# Side-chain swaps in a minibinder against a Myceligenerans HIT protein

The target is a histidine triad (HIT) family protein from Myceligenerans.

Target sequence: MVRTTETSTANSGEMSADCLFCKIVAGEVPVEMVAESGSAVAFKDIDPKAPVHVLVVPREHHADVSALAGTSPETLADVIALADQVASDLADGQYRLICNVGPKAGQTIFHAHAHVLAGTQLTGF

Starting binder: QDEDDDLRIELIFRGGGDIGLLIKYTDEDSIEVIRYRNRSDNGRFIARVMAEALERWRERLRRRRQ

The two are predicted to dock like this:
């Protein structure tokens, strides 16, 4: 008998064919690539909220940074290191890094990612 | 209203200065601000701080559901 009782959505460590960011990582959806590392990629947001607005995304699918932190802290460190590199390369080292967990916090793509916002005076929270 | 477990993490880097980690829950009853100095190993340090904050957040959620 096949064990088919696995039912929940893939929350960590699994590539998802329906995920836009997985498709971007796989090269199936074109984006303006900025940088990449061993376990993360960085690309420009299509609807930028600042002169610098870059998304930094782990190559592996995790639903959010909470799941990422619980599963692969080294990958999280790589995501943050890549974000810092992008800000150093594209801005003057003054930036905001935002990770949203959940739809009320503003998450709309459920693949962990960090926003790098810079290049202007950023407004309050 | 109370069923949503949403969290926003913001890190604010300032040249030559502090790093601020803001943890904001969707109900805005709890805001945690952690200040750190900019470091040469920011990625690993910040990832460790975030992982610890997220673990405290997950523990809080478990208690709220009790």
């Amino acid at each position: 008998m096949v064990r088919t009782t696995e039912t929940s959505t893939a929350n960590s460590g699994e590539m998802s064919a329906d995920c836009l960011f997985c498709k971007i990582v796989a090269g199936e959806v074109p984006v303006e690539m900025v940088a990449e590392s061993g376990s993360a990629v960085a690309f420009k947001d299509i609807d930028p909220k600042a002169p610098v607005h870059v998304l930094v995304v782990p190559r592996e699918h995790h639903a959010d940074v909470s799941a990422l932190a619980g599963t692969s802290p080294e990958t999280l460190a790589d995501v943050i290191a890549l974000a810092d590199q992008v800000a150093s390369d594209l801005a003057d080292g003054q930036y905001r890094l935002i990770c949203n967990v959940g739809p009320k916090a503003g998450q709309t793509i459920f693949h962990a990612h960090a926003h790098v916002l810079a290049g202007t005076q950023l407004t309050g929270f | 209203q109370d069923e949503d477990d949403d969290l926003r993490i913001e890190l604010i880097f300032r040249g030559g200065g502090d790093i601020g980690l803001l943890i904001k829950y969707t109900d805005e009853d709890s805001i945690e601000v952690i200040r750190y100095r900019n470091r040469s190993d920011n990625g690993r340090f910040i990832a460790r701080v975030m992982a610890e904050a997220l673990e405290r957040w997950r523990e809080r959620l478990r208690r709220r559901r009790q």

Every structure here, and every gain, loss or tie, is a computational estimate rather than a measurement.

## 1. p.Leu11Ala and p.Thr26Val

Leu11, in the binder's first strand, lay against target Leu97 and shared a backbone hydrogen bond with it. Thr26, in the second strand, touched target Lys104.

Predicted affinity was much higher, and both swaps were kept. Ala11 preserved the backbone bond, Val26 reached target Ala105 as well as Lys104, and binder Arg8 gained a hydrogen bond to target Asn100. Less bulk at 11 may have let the strands settle together, though Val26 could also have been responsible.

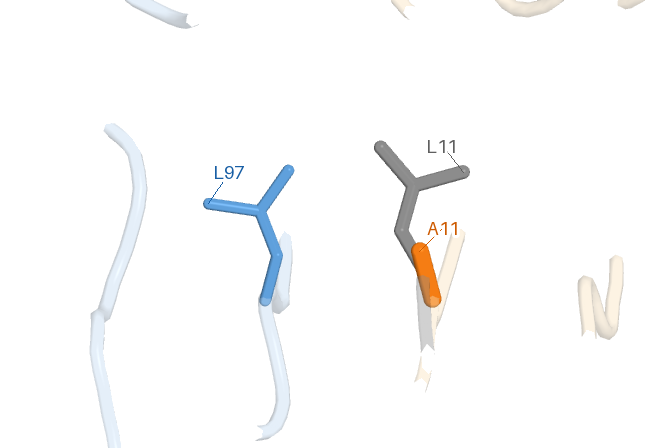
The p.Leu11Ala swap beside target Leu97, with the old side chain gray, the new one orange and target residues blue. The close-ups each come from a single predicted structure, whose polar contacts are dashed; the text counts only contacts that most of the models share.

## 2. p.Ile9Leu, p.Ala11Tyr, p.Asp27Asn and p.Trp57Gln

Binder Ile9 and Ala11 paired through their backbones with target Cys99 and Leu97. Loop residue Asp27 formed a salt bridge with target Lys104, and helical Trp57 rested on target Val101.

Computed binding dropped sharply against the best design so far, and the variant was discarded. It had no reliable pose from which to read contacts. Tyrosine may have overfilled position 11, but any of the swaps could have contributed.

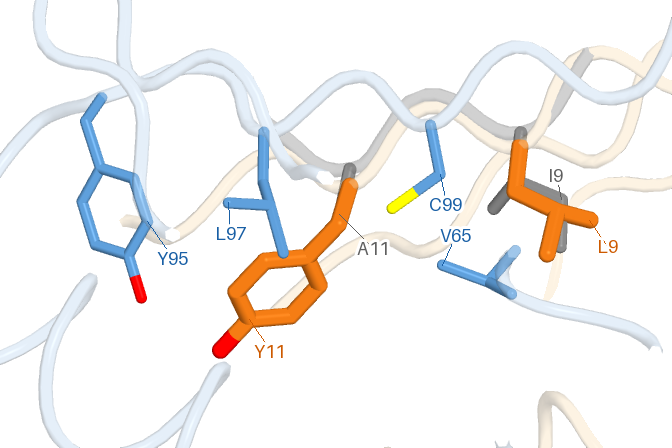
The p.Ala11Tyr and p.Ile9Leu swaps with target Val65, Tyr95, Leu97 and Cys99.

## 3. p.Leu7Val, p.Arg8Gln and p.Phe13Val

In the binder's first strand, Leu7 and Phe13 made backbone bonds and side-chain contacts with target Val101 and Tyr95, respectively. Arg8 touched target Ile98 and hydrogen-bonded to Asn100.

This variant was superior by the score and became the best design so far. Both valines kept their predecessors' contacts, while Gln8 retained only the Asn100 bond. Binder Arg35 picked up target Phe125, and Trp57 lost Val101. Valine favors strand geometry, so the pair may have steadied this edge of the binder.

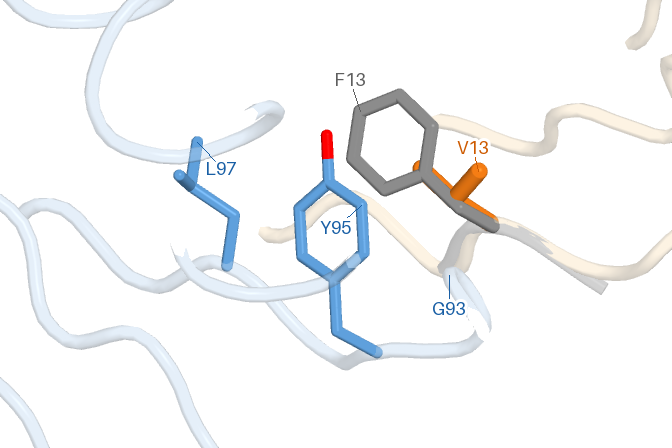
The p.Phe13Val swap near target Gly93, Tyr95 and Leu97.

## 4. p.Gln8Lys, p.Glu10Asp, p.Ala11Ile and p.Val13Thr

Along the same binder strand, Gln8 hydrogen-bonded to target Asn100, and Glu10 formed a salt bridge with Arg96. Ala11 and Val13 sat against target Leu97 and Tyr95.

Together, these swaps were expected to hurt badly, and none was kept. Lys8 traded the Asn100 bond for contact with Ile98. Asp10 and Ile11 held the existing contacts, and Thr13 added hydrogen bonds to the target backbone at Gly93 and Tyr95. However, binder Arg14 lost its bonds to target Leu122 and Gly124. Extra bulk at 11 may have shifted the strand.

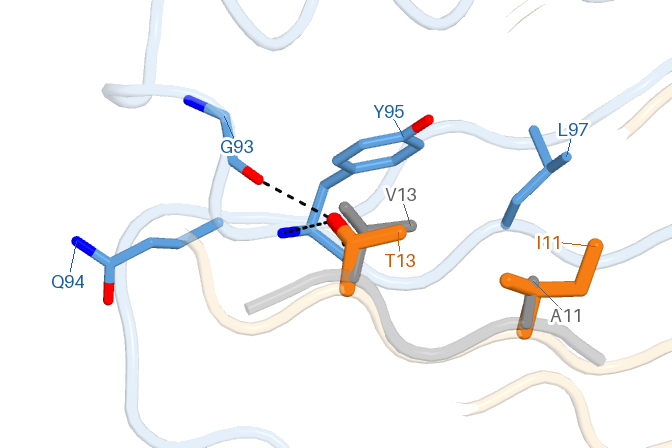
The p.Val13Thr and p.Ala11Ile swaps with target Gly93, Gln94, Tyr95 and Leu97.

## 5. p.Val7Ser, p.Ala11Met, p.Val13Asn and p.Arg35Val

Binder residues 7, 11 and 13 paired with target Val101, Leu97 and Tyr95. Arg35, in the binder's third strand, leaned on target Phe125.

Predicted affinity fell far below that of the best design so far, which stood. The model could not place this variant with confidence. Serine and asparagine are polar and poorer strand formers than valine, which plausibly weakened the pairing, and position 11 had again grown.

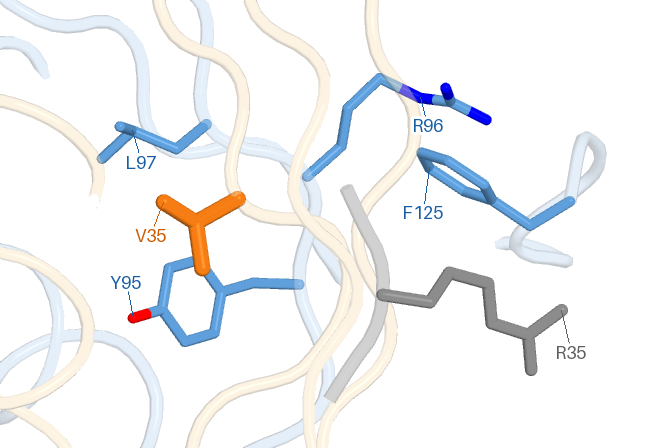
The p.Arg35Val swap, overlaid on the earlier design's pose, with target Tyr95, Arg96, Leu97 and Phe125.

## 6. p.Arg14Leu and p.Ile23Val

Arg14, at the end of the binder's first strand, touched target Leu122 and hydrogen-bonded to the backbone of Leu122 and Gly124. Ile23, in the second strand, had no lasting target contact.

Computed binding went up, and both swaps were carried forward. Leu14 gave up the hydrogen bonds but nestled against both Leu122 and Phe125, while Val23 stayed off the interface. A nonpolar side chain probably suited this greasy target loop, although the swaps were not tested separately.

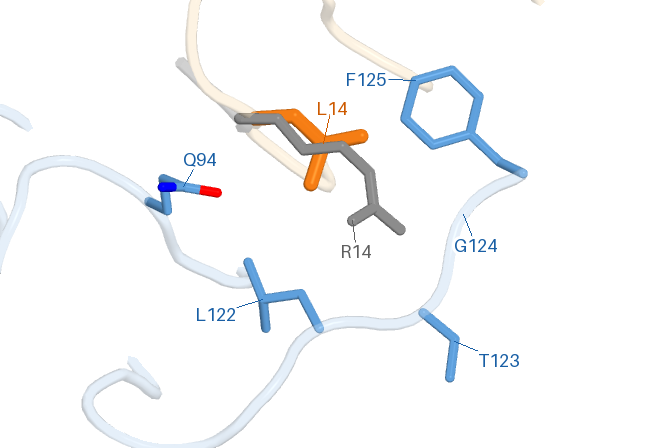
The p.Arg14Leu swap with target Gln94, Leu122, Thr123, Gly124 and Phe125.

## 7. p.Ile12Leu and p.Ala47Phe

Binder strand residue Ile12 touched target Phe125. Ala47, on the binder's helix, faced Leu76, Ala77 and Ile80 of a target helix.

The pair was far inferior by the score and was dropped. No dependable binding arrangement emerged. Alanine lets helices approach closely, so a phenyl ring at 47 may have forced them apart, though Leu12 could not be ruled out.

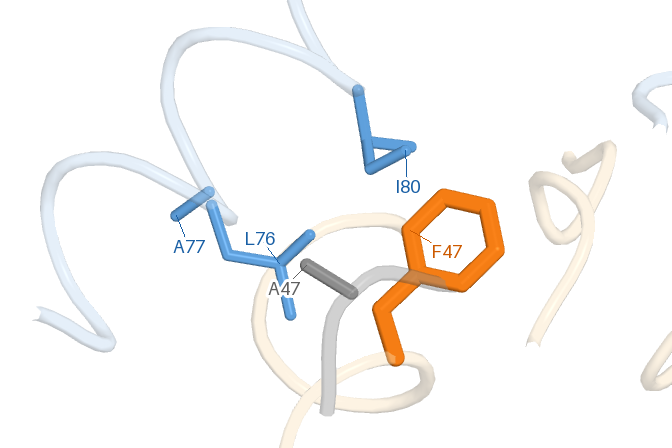
The p.Ala47Phe swap, overlaid on the earlier design's pose, with target Leu76, Ala77 and Ile80.

## 8. p.Ile12Tyr, p.Asp27Glu, p.Gly43His and p.Ala47Met

Binder Ile12 contacted target Phe125, and Asp27 had its salt bridge to Lys104. On the binder's helix, Gly43 grazed target Ile80, Ala81 and Asp84, while Ala47 met Leu76, Ala77 and Ile80.

Predicted affinity was much lower, so the best design so far was unchanged. The pose was too uncertain to interpret. Two long side chains had replaced tiny ones between the helices, making crowding a reasonable guess.

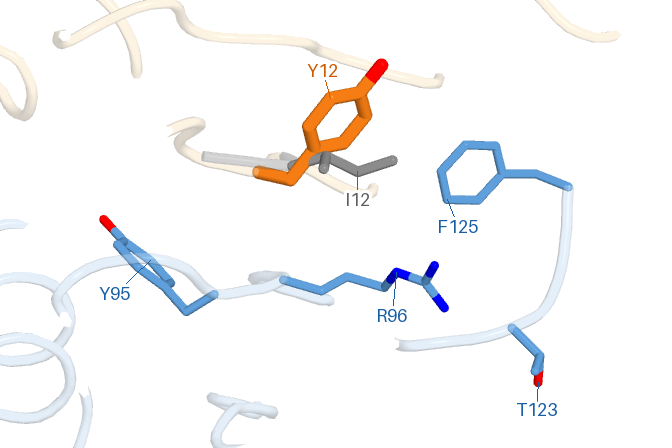
The p.Ile12Tyr swap with target Tyr95, Arg96, Thr123 and Phe125.

## 9. p.Val7Asp, p.Arg35Trp and p.Arg58Leu

Binder Val7 paired with target Val101, and Arg35 touched Phe125. Arg58, on the binder's helix, hydrogen-bonded to target Ser66, including its backbone.

The combination was expected to hurt severely and was set aside, with no trustworthy complex to inspect. Asp7 would have put a charge beside a nonpolar target residue, and leucine could not have supplied the side-chain hydrogen bonds of Arg58. Either change, or the bulk of Trp35, might have been to blame.

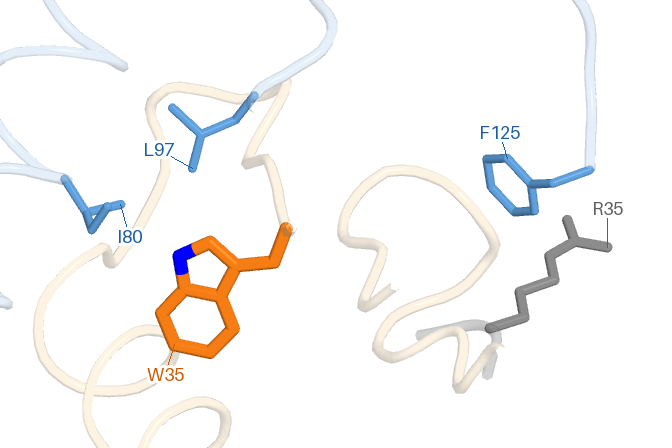
The p.Arg35Trp swap, overlaid on the earlier design's pose, with target Ile80, Leu97 and Phe125.

## 10. p.Asp27Thr, p.Asn38Tyr, p.Gly43Pro and p.Trp57Tyr

Binder Asp27 formed a salt bridge with target Lys104, while third-strand Asn38 had no regular partner on the target. Gly43 skimmed the target helix, and Trp57 was again touching target Val101.

Computed binding rose, making this the best design so far. Pro43 sat against target Asp84, and Tyr57 reached both Ser66 and Val101. Thr27 only brushed Lys104, but binder Asp6 took over the salt bridge. Tyr38 stayed clear of the target. Proline may have stiffened the early part of the helix, and tyrosine may have fitted more snugly, but neither effect was isolated.

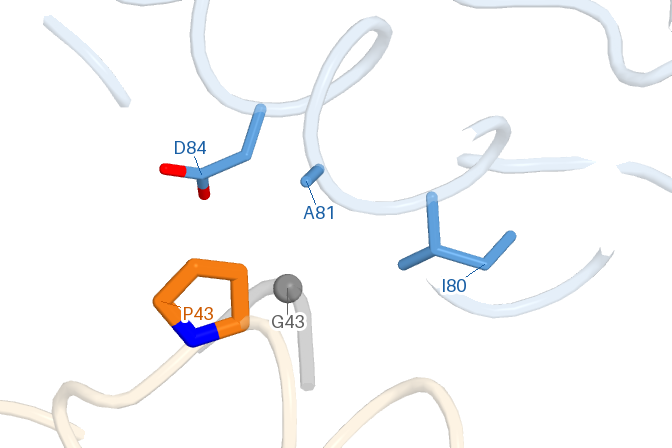
The p.Gly43Pro swap with target Ile80, Ala81 and Asp84.

## 11. p.Ile46Leu, p.Ala47Val and p.Leu54Gly

On the binder's helix, Ile46 touched target Ile80, Ala47 met Ala77 and Ile80, and Leu54 covered Val65, Ser66 and Ala69.

By the score, the variant was greatly inferior, and it went no further. Leu46 kept Ile80, while Val47 shifted toward target Pro73 and Leu76. Gly54 retained only a faint contact with Ser66, and binder Asp6 lost its salt bridge. Glycine probably left a gap and loosened the helix, and Val47 may have added crowding.

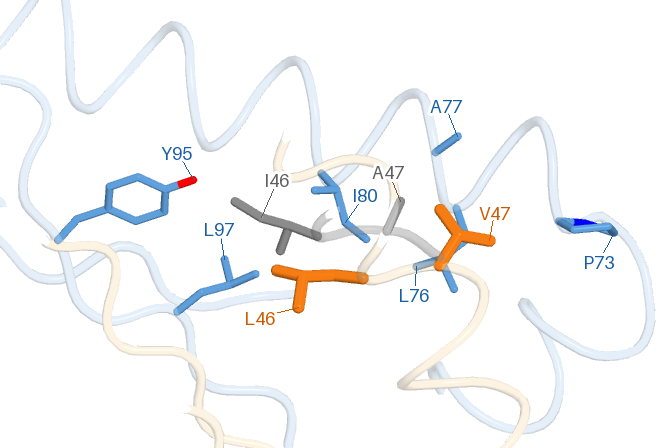
The p.Ala47Val and p.Ile46Leu swaps with target Pro73, Leu76, Ala77, Ile80, Tyr95 and Leu97.

## 12. p.Asp18Arg, p.Lys24Asn and p.Val26Ile

In the binder's second strand, Asp18 scarcely reached target Phe125, Lys24 made no steady contact, and Val26 lay on target Lys104 and Ala105.

Predicted affinity was essentially unchanged, so the swaps were not adopted. Ile26 touched the same residues as valine, and neither Arg18 nor Asn24 engaged the target. This was consistent with a conservative change at 26 and two peripheral ones.

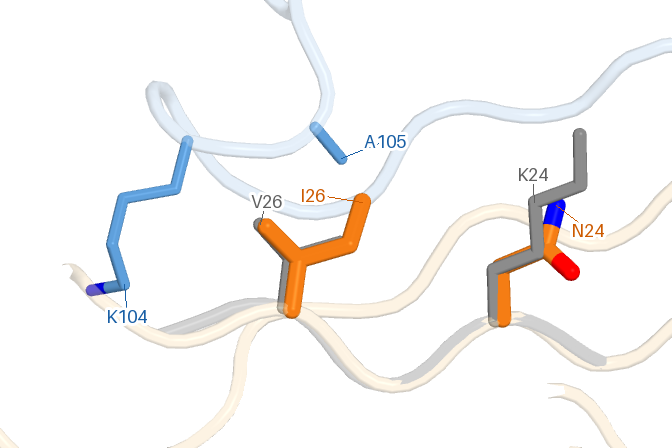
The p.Val26Ile and p.Lys24Asn swaps with target Lys104 and Ala105.

## 13. p.Asp4Lys and p.Ile12Asp

Binder loop residue Asp4 hydrogen-bonded through its backbone to target Lys104, and Ile12 rested on target Phe125.

Computed binding stayed about level, and the best design so far remained in place. Lys4 kept the backbone bond, which needed no particular side chain. Asp12 left Phe125 for a salt bridge with target Arg96, and binder Arg37 also lost touch with Phe125. The new charge pair may have offset the lost packing.

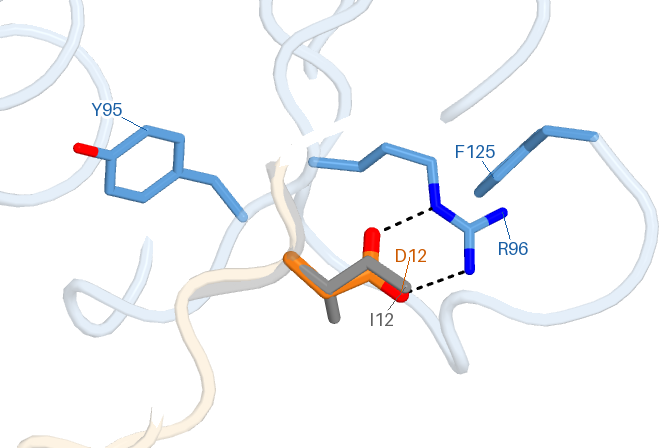
The p.Ile12Asp swap with target Tyr95, Arg96 and Phe125.

## 14. p.Asp5Ile and p.Met50Ile

Binder loop residue Asp5 had no consistent target contact. Met50, on the binder's helix, spanned target Ile80 and Leu97.

The swaps were expected neither to help nor to hurt, and were left out. Ile5 remained uninvolved, and Ile50 kept Ile80 but no longer reached Leu97. A shorter hydrophobic side chain apparently sufficed here.

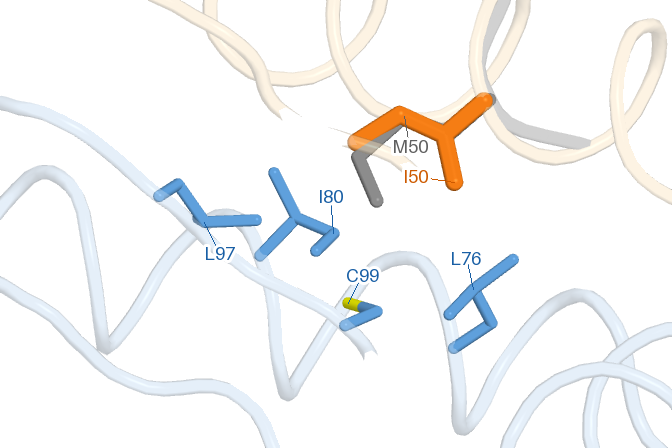
The p.Met50Ile swap with target Leu76, Ile80, Leu97 and Cys99.

## 15. p.Val7Met, p.Val13Ala, p.Arg44Lys and p.Ala51Gly

Binder Val7 and Val13 paired with and packed against target Val101 and Tyr95. Helix residues Arg44 and Ala51 only grazed target Ala77 and Leu76, respectively.

The variant roughly tied with the best design so far and did not replace it. Met7 and Ala13 held their backbone bonds, though Met7 lost the side-chain contact with Val101. Lys44 drifted out of contact, and Gly51 still skimmed Leu76. Preserved strand pairing may explain the tolerance.

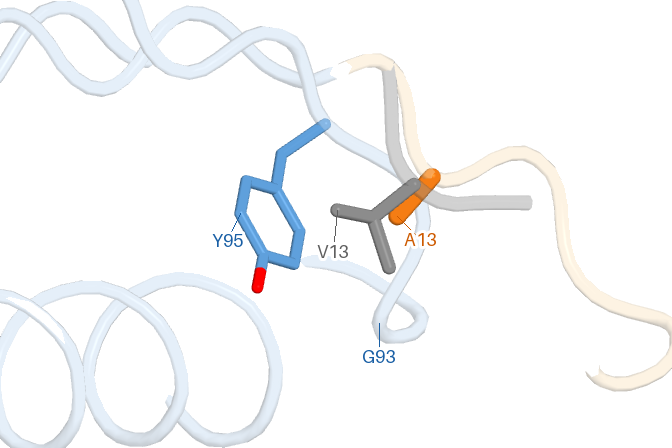
The p.Val13Ala swap with target Gly93 and Tyr95.

## 16. p.Asp2Tyr, p.Val7Tyr and p.Glu10Ala

Asp2, in the binder's opening loop, was away from the interface. Val7 paired with target Val101, while Glu10 formed a salt bridge with target Arg96 and touched Ile98.

Predicted affinity was far lower, and the variant was rejected. Tyr2 found no partner, Tyr7 added a hydrogen bond to target Ser66, and Ala10 kept only Ile98. Binder Asp4 lost its hydrogen bond to target Lys104, and Asp6 its salt bridge. Losing these links and the Arg96 bridge probably outweighed the new bond.

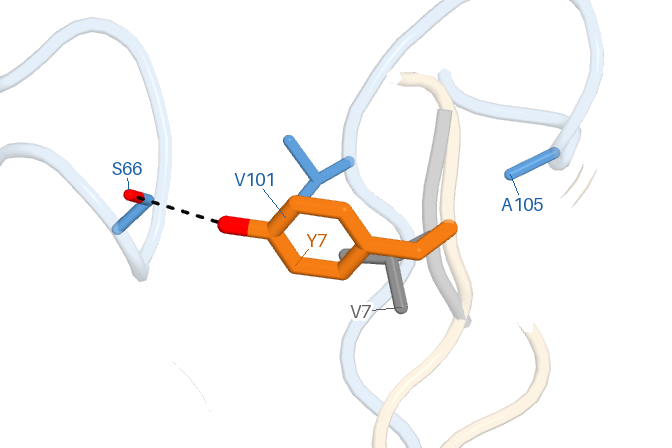
The p.Val7Tyr swap with target Ser66, Val101 and Ala105.

## What the predictions favor

The overall best was variant 10, which also carried the swaps from variants 1, 3 and 6. Its predicted affinity was far higher than the starting binder's, and its modelled interface was confident.

Final binder: QDEDDDVQIEAIVLGGGDIGLLVKYVTEDSIEVIRYRYRSDNPRFIARVMAEALERYRERLRRRRQ

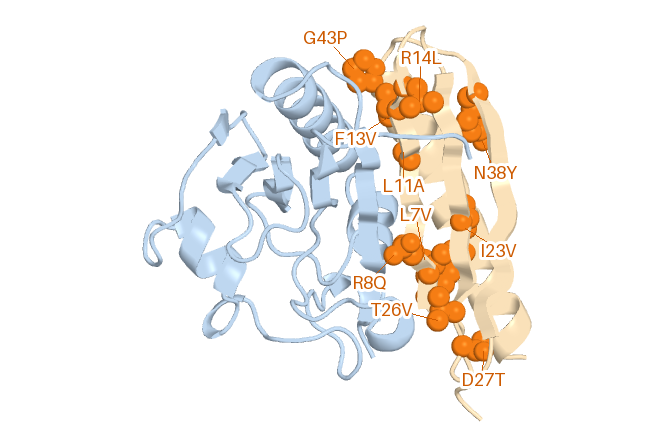
The whole final complex, with the target pale blue, the binder pale orange and side chains that differ from the start as orange spheres.

The predictions favored a binder strand whose residues 7, 9, 11 and 13 paired by backbone with target Val101, Cys99, Leu97 and Tyr95. Compact nonpolar side chains suited it: valine at 7 and 13, isoleucine at 9 and alanine at 11. Between them, Gln8 bonded to target Asn100 and Glu10 to Arg96. At one end, binder Asp6 and Val26 held target Lys104. At the other, Ile12 and Leu14 covered target Phe125, although aspartate at 12 appeared acceptable.

On the binder's helix, the predictions favored proline at 43, alanine at 47, and hydrophobic residues at 46 and 50 against target Ile80. Leu54, Tyr57 and Arg58 surrounded target Ser66.

Since swaps came in groups, the warnings are inferences. The predictions argued against enlarging binder positions 11 or 47, putting polar residues at 7 or 13, and stripping the side chains from Glu10 or Leu54.